# Mutating an antibody against a transposase DDE domain-containing protein

The surface this antibody covers is mostly helical, with arginines and a lysine set among leucines, phenylalanines and methionines. It belongs to a transposase DDE domain-containing protein from Selenomonadaceae.

Target: MLFAGLRLEVRRFFGTIMLMLGDRGYSRADRKQMIRSSGLIEKCRDYDSATYVLHYNVEDWCDYMVNGNKWPRTPEERQRYSCWH

Starting Fv: VH: QVQLVQSGGGLVQPGGSLRVSCAASGFTFSDYFMDWVRQAPGKGFEWVGRSLNKADGYTTEYAASVRGRFTISRHTSEDLLYLELNTVKTEDTAVYFCARVSFEEEDGFITWMNFDIWGQGTMVTVSS VL: DIQMTQSPSSVSASVGDRVIITCRASQGIIRLLAWYQQKPGRAPRLLIYDASKLQSGVPSRFSGRGSGTEFTLTINSLQPEDFATYYCQQTLSNRPTFGGGTKVEIK

Predicted complex (target, then binder):
């Protein structure tokens, strides 16, 4: 229901996010809320926007969500979030 | 009892065509993704393509090596999966397996996908 | 595509031996790995999914471990019916790829 009308590639993308955020210690409920608040679900309903989103690594989007829906500012910040499980 | 029973195959010349069939029983065929996977003699496995389930409109996906030459389809009332091989090459010589896809889904998320039921295999030999 | 590399390519073993098969992925695949058993002239059989979970009906002498890029399948006490070829498969991408196989033979 949350992902109604999304193509398989996008559904697999979000499934991978759920696994990676789980490995970082977030509860299932928190992971879902992080995905909802990111705006990515709505972006992925549009074909061109989805193509843009899927261009980046899943880990990059996990870092984005962990960083309050912002890209990390420095390479050190980016490395810290992507290396932490 | 859950099973996939294959038929068809055989000898075909380069540039020719043939169809391999896969009959499903013991499960709700329309609920599952169904894949074709091939194994060349003495070699490992290569994924060929996929038919998504009814909920996803039975759309199909193909490996680059076969796109444009092979067609996957279903006869939904007979629970049959088809693979049509067209413009075949000697490289297409292999045992072709149909396989049922098992995956975990929550709220539309899909995490792991693997093949929990396989057909017995159908040999296709492309030789002049 | 994600490349899967298995080792060894073959092993000669006796009934009762412990056999370990390794699979490496060209990139991190979390735990999205399955193991299959194939006997000559037969279809593969799913043994392990999600790296370590036993498929229903698979004997407990089979176990899987690993995450990231390195995974192992262990057969703790080889039985006559275990002489076969074993394959790993990644399922991170929609286009699954397989290892080259490991043949377990009678010594």
């Amino acid at each position: 229901m949350l992902f109604a009308g999304l193509r398989l590639e996008v559904r697999r993308f979000f499934g991978t996010i759920m696994l990676m955020l789980g490995d970082r210690g977030y509860s299932r409920a928190d992971r879902k809320q992080m995905i909802r608040s990111s705006g990515l679900i709505e972006k992925c309903r549009d074909y061109d926007s989805a193509t843009y989103v899927l261009h980046y690594n899943v880990e990059d989007w996990c870092d984005y969500m962990v960083n309050g829906n912002k890209w990390p500012r420095t390479p050190e910040e980016r490395q810290r979030y992507s290396c932490w499980h | 009892q859950v099973q996939l029973v294959q038929s068809g195959g055989g000898l075909v010349q380069p540039g020719g065509s043939l169809r391999v069939s896969c009959a499903a029983s013991g499960f709700t065929f329309s609920d599952y993704f169904m894949d074709w996977v091939r194994q060349a003699p003495g070699k490992g496995f290569e994924w060929v393509g996929r038919s998504l389930n009814k909920a996803d409109g039975y759309t199909t996906e193909y490996a680059a090596s076969v796109r444009g030459r092979f067609t996957i389809s279903r006869h939904t009332s007979e629970d049959l999966l088809y693979l049509e091989l067209n413009t075949v090459k000697t490289e297409d010589t292999a045992v072709y397996f149909c396989a049922r896809v098992s995956f975990e889904e929550e709220d539309g998320f899909i995490t792991w996908m693997n093949f929990d039921i396989w057909g017995q295999g159908t040999m296709v030999t492309v030789s002049s | 595509d994600i490349q899967m590399t298995q080792s060894p390519s073959s092993v000669s073993a006796s009934v009762g031996d412990r056999v370990i098969i390794t699979c490496r992925a060209s990139q991190g695949i979390i735990r999205l790995l399955a193991w299959y058993q194939q006997k000559p002239g037969r279809a593969p059989r799913l043994l392990i999914y999600d790296a370590s979970k036993l498929q229903s009906g698979v004997p407990s002498r089979f176990s899987g471990r690993g995450s990231g890029t390195e995974f192992t399948l262990t057969i703790n006490s080889l039985q006559p019916e275990d002489f076969a070829t074993y394959y790993c498969q990644q399922t991170l991408s929609n286009r699954p790829t397989f290892g080259g196989g490991t043949k377990v033979e009678i010594k």

All structures and binding outcomes here are computational estimates, with no laboratory measurement behind them. Antibody residues are marked VH or VL and numbered sequentially along each chain. Each mutant is compared with its parent, the best design so far.

1. What does VL N94S do? Result: Predicted binding is about the same, and the parent stays. Asparagine touches target L8 and hydrogen-bonds to target R12. Serine keeps the first contact and trades the second for one with target E9, apparently an even exchange.

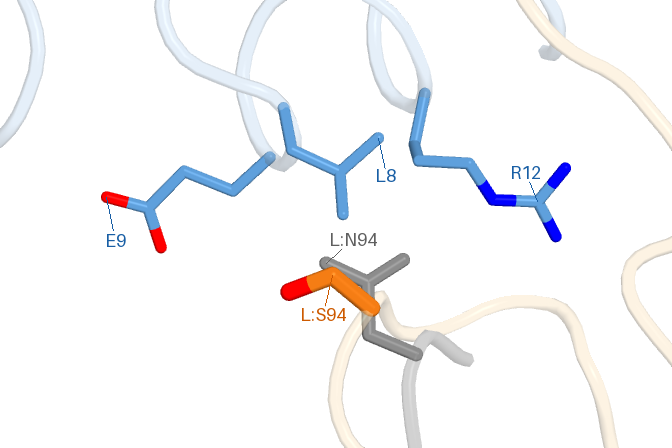
VL N94S beside target L8, E9 and R12, with the old side chain gray, the new one orange and the target blue. In every panel, a dashed line is a polar contact in that particular model; some don't hold up in repeat predictions, and the text doesn't count them.

2. What about VH W112F? Result: It is expected to make little difference and is not kept. Tryptophan has no stable hold on the target, and phenylalanine only grazes target R12, which may explain why ring size matters little.

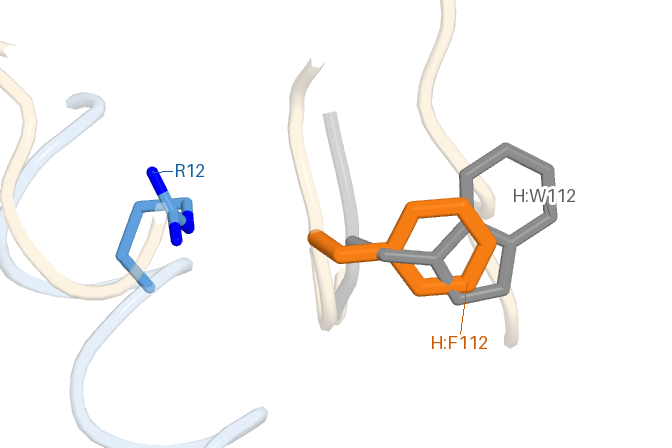
VH W112F beside target R12.

3. How does VH E106D fare? Result: It is predicted to strengthen binding, and this mutant becomes the parent. Both acids form salt bridges from CDR-H3 to target R28 and K32. Aspartate is one carbon shorter and may give up less flexibility on binding, though the contacts alone do not explain the gain.

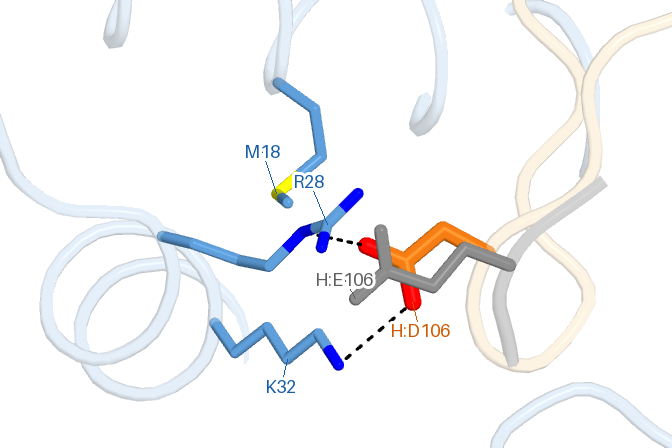
VH E106D near target M18, R28 and K32.

4. What happens with VH F33H, D106E and I110L plus VL R31E? Result: The set is expected to hurt badly. In the parent, VH I110 lies against target R11 and R12, while VL R31 pairs with target D23. Reversing that charge could cause repulsion, but the mutant cannot be placed reliably on the target, so the cause remains open.

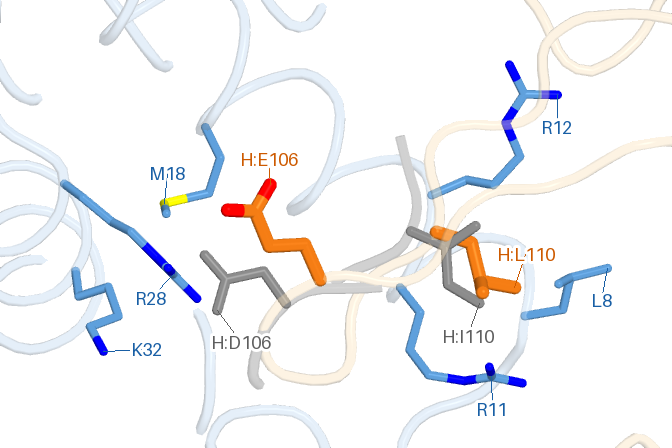
VH I110L and D106E with target R11, R12, R28 and K32.

5. And VH F33Y, D106E and I110T with VL N94I? Result: Predicted binding weakens sharply. VH Y33 adds a hydrogen bond to target R11, but VH T110 loses isoleucine's close fit against target R11 and R12 and its main-chain bond to R11. VH E106 also lacks the bridge to target K32. These losses may outweigh the additions.

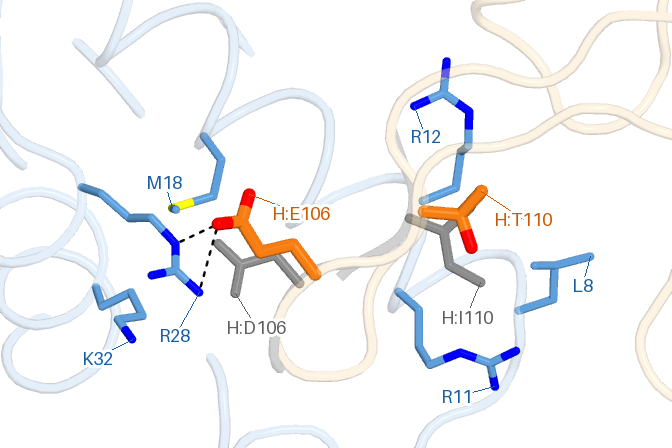
VH I110T and D106E with target R11, R12, R28 and K32.

6. What does VH M113P change? Result: It is predicted to weaken binding greatly. Methionine rests against target L8 and R12, whereas proline makes no lasting contact. Proline also restricts the backbone, which may be why nearby VH I110 loses a hydrogen bond to target R12.

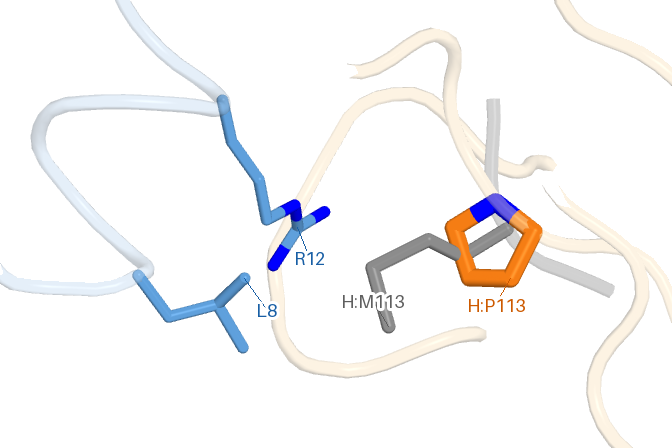
VH M113P beside target L8 and R12.

7. How about VH N114A? Result: This mutation is expected to hurt. Neither residue consistently touches the target, yet VH I110 again loses its bond to target R12. The asparagine may act indirectly by supporting the shape of CDR-H3.

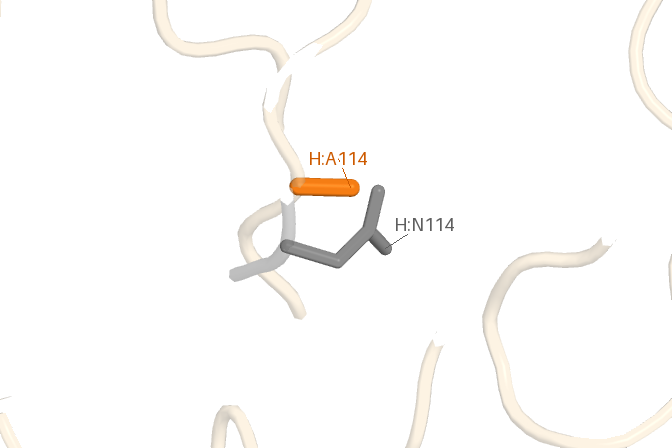
VH N114A, with no target residue near enough to draw.

8. What follows from VH E105D? Result: Binding is predicted to weaken. Glutamate forms a salt bridge with target R11, and aspartate loses it. In this parent's loop, the shorter acid seems unable to reach its partner.

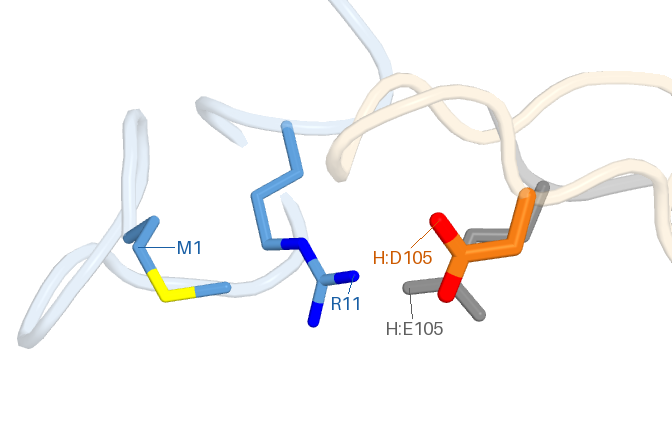
VH E105D near target M1 and R11.

9. What does VL T91K do? Result: It is expected to hurt. The backbone hydrogen bond from this position to target R12 survives, but the one from VH I110 disappears. A long, positive side chain may be a poor neighbour for that arginine.

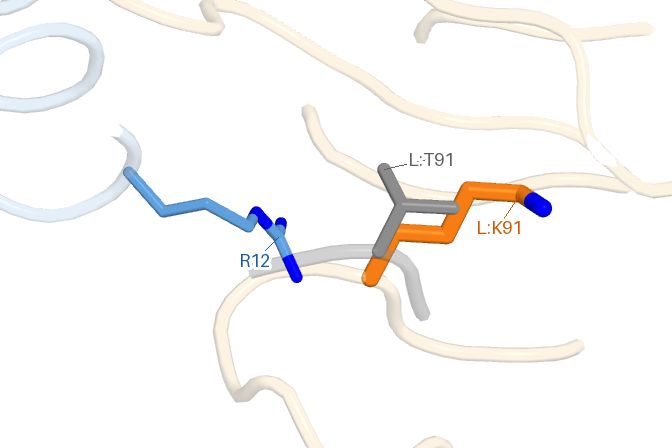
VL T91K beside target R12.

10. How does VH I110T fare alone? Result: It is predicted to weaken binding substantially. Threonine still engages target R12 but loses both the close contact and the main-chain bond with target R11. Its neighbours VH F109 and T111 also let go of target F14 and G15, respectively, suggesting that the larger, nonpolar isoleucine seats this whole stretch of loop.

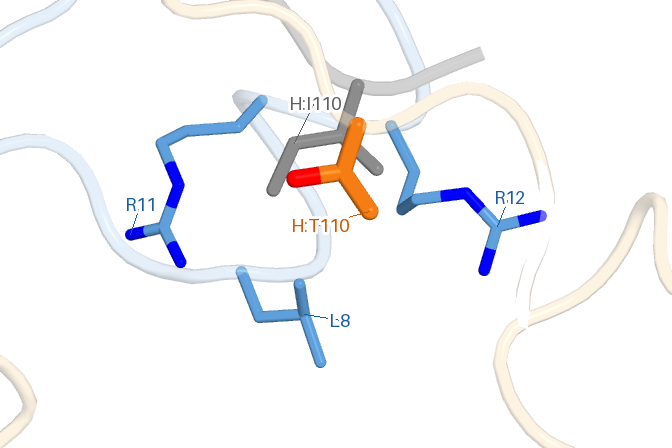
VH I110T near target L8, R11 and R12.

11. What about VH F33L, D56A and G108E with VL R31L? Result: Together they are expected to hurt severely. No trustworthy model of the complex emerges. The mutations remove the charges that pair VH D56 with target R11 and VL R31 with target D23, and add bulk where glycine's backbone bonds to target R11. None can be blamed individually.

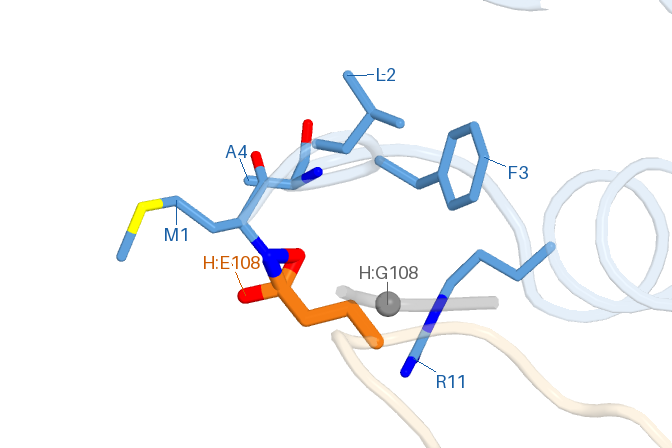
VH G108E near target L2, F3 and R11.

12. What comes of VH D107E, G108V and F109Y plus VL L92I? Result: Predicted binding is far weaker. VH E107 loses the bridge to target K32, and VH V108 and VL I92 lose backbone bonds to target R11 and R12, respectively. VH Y109 hydrogen-bonds to target R28 but leaves target L2, F3 and I35, perhaps a poor trade of nonpolar contact for polar.

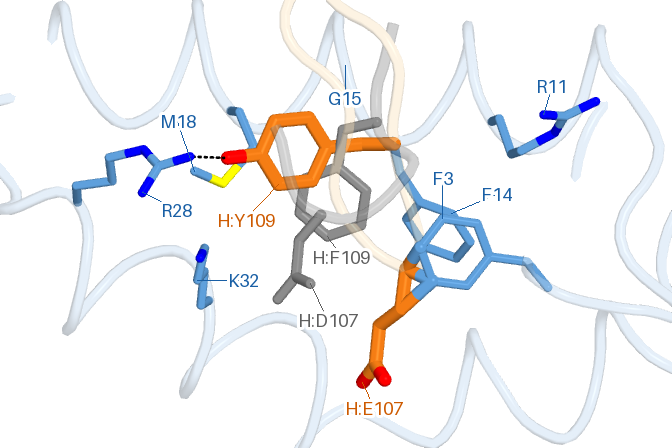
VH F109Y and D107E among target F3, F14, M18, R28 and K32.

13. And VH N53S, G108D, T111Y and M113D? Result: This set is expected to hurt greatly. The new acids find partners, VH D108 with target R28 and K32, and VH D113 with target R12. However, the antibody shifts, breaking the bridges from VH D56 to target R11 and VH D106 to target K32. New charge pairs can come at the expense of existing ones.

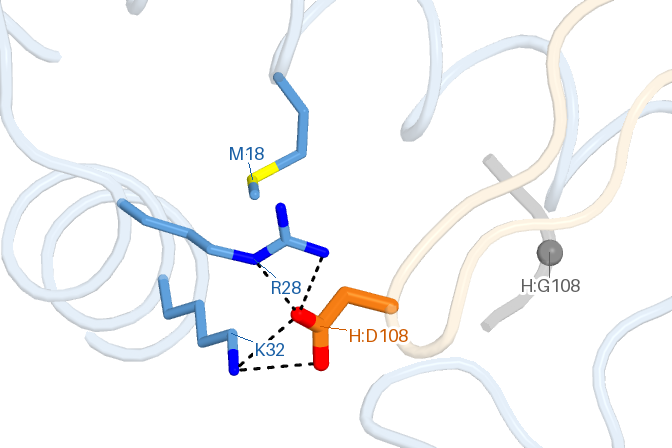
VH G108D near target M18, R28 and K32, with the parent laid onto the new pose.

14. What does VH G108F do? Result: It is predicted to weaken binding. The ring meets target F3, but glycine's backbone bond to target R11 is lost, as it is in the valine and aspartate mutants. Glycine probably permits a loop shape that larger residues disfavor.

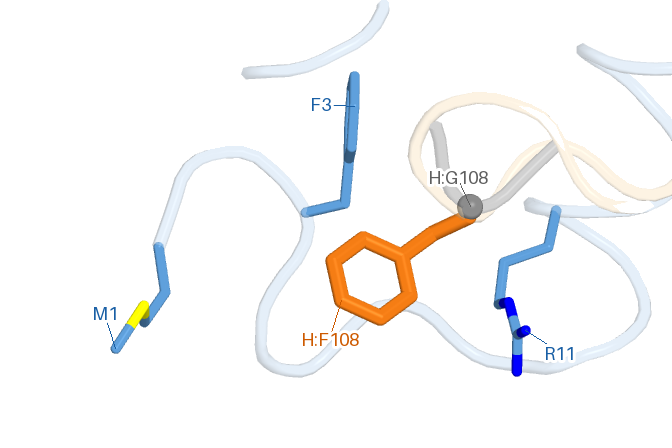
VH G108F near target M1, F3 and R11.

15. What happens with VH F103I, E105D and W112F plus VL N94S? Result: The combination is predicted to strengthen binding greatly and becomes the parent. VH D105 now holds the bridge to target R11, VL S94 lies against target L8 and R12, and VH F109 adds contact with target K32. VH I103 has no stable target contact, and VH F112 only brushes target R12. Three of these mutations are neutral or harmful alone, so they may depend on their surroundings, but VH F103I is not isolated and cannot take the credit.

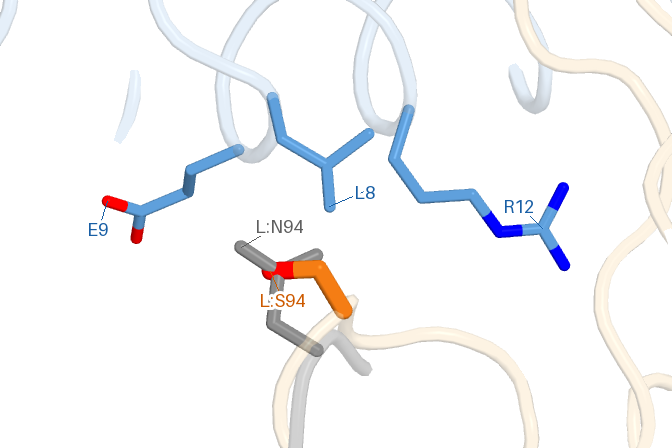
VL N94S beside target L8, E9 and R12.

16. What about reverting with VH D105E, D106E and F112W plus VL S94N? Result: This is expected to hurt badly. VH E105 only skims target R11, VH E106 loses target K32, and VH G108 loses its backbone bond. The mutant is the starting design plus VH F103I, so that isoleucine alone appears insufficient to sustain the gain.

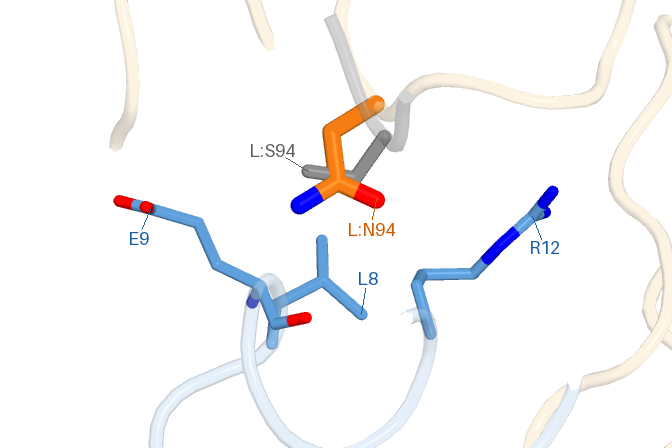
VL S94N beside target L8, E9 and R12.

17. How do VH D107N and I110A fare with VL I30L and L32W? Result: Binding is predicted to weaken sharply. Without a dependable model, only the parent offers clues. Asparagine removes a charge facing target K32, alanine trims the side chain against target R11 and R12, and the VL mutations may disturb the fit at target L19 and M20.

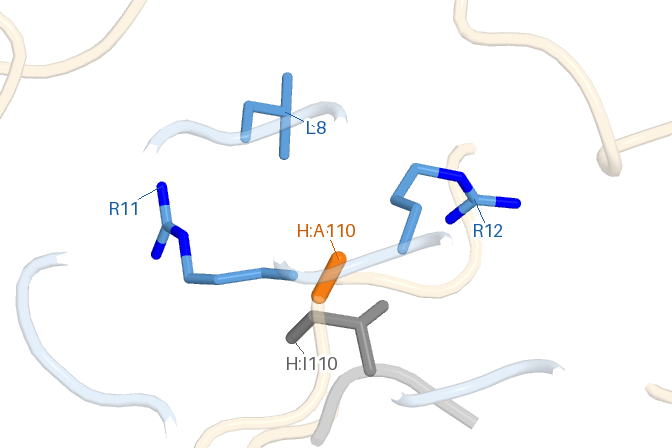
VH I110A near target L8, R11 and R12.

18. What do VH T111Q and F112E do with VL L32T and S93Y? Result: They are expected to hurt considerably. VL Y93 reaches target F13, T16 and V58, and VH Q111 keeps contact with target G15 and L19. But target R11 loses its bonds to VH D105, G108 and I110, which the added surface apparently cannot offset.

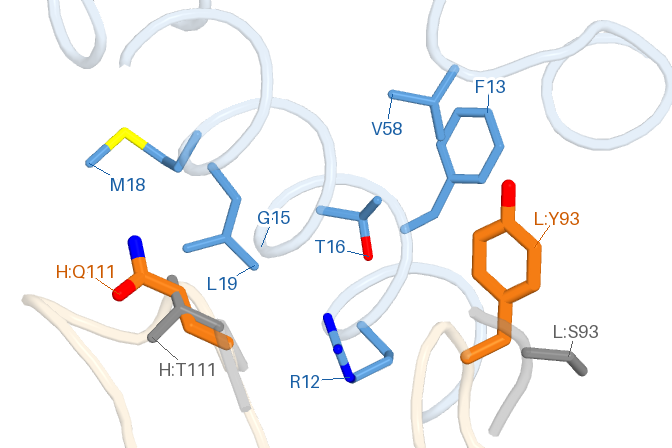
VH T111Q and VL S93Y among target R12, F13, G15, T16, L19 and V58.

The best design is mutant 15, which carries VH F103I, E105D, E106D and W112F plus VL N94S. It is confidently modelled and predicted to bind far more strongly than the starting antibody.

Final Fv: VH: QVQLVQSGGGLVQPGGSLRVSCAASGFTFSDYFMDWVRQAPGKGFEWVGRSLNKADGYTTEYAASVRGRFTISRHTSEDLLYLELNTVKTEDTAVYFCARVSIEDDDGFITFMNFDIWGQGTMVTVSS VL: DIQMTQSPSSVSASVGDRVIITCRASQGIIRLLAWYQQKPGRAPRLLIYDASKLQSGVPSRFSGRGSGTEFTLTINSLQPEDFATYYCQQTLSSRPTFGGGTKVEIK

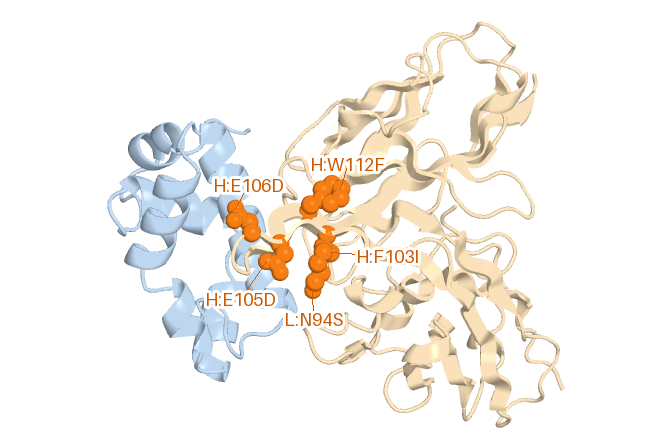
The final complex, with the target pale blue, the antibody pale orange and the side chains changed from the start as orange spheres.

What does this target want from a binder? The predictions favor acids facing its basic residues: VH D56 and D105 at target R11, VH D106 at target R28 and K32, and VH D107 at target K32. Aspartate is preferred at VH 106 on its own, but at VH 105 only in combination.

They also favor a close-fitting CDR-H3, with glycine at VH 108, phenylalanine at VH 109 in the nonpolar patch around target F14, isoleucine at VH 110 across target R11 and R12, and methionine at VH 113. Around this core, VH F33 and L52 cover target L8, VL I30 and L32 cover target M20 and L19, and VL R31 pairs with target D23.

The predictions argue against a side chain at VH 108, threonine at VH 110, proline at VH 113, alanine at VH 114 and lysine at VL 91. Above all, they disfavor new contacts that cost the backbone hydrogen bonds to target R11.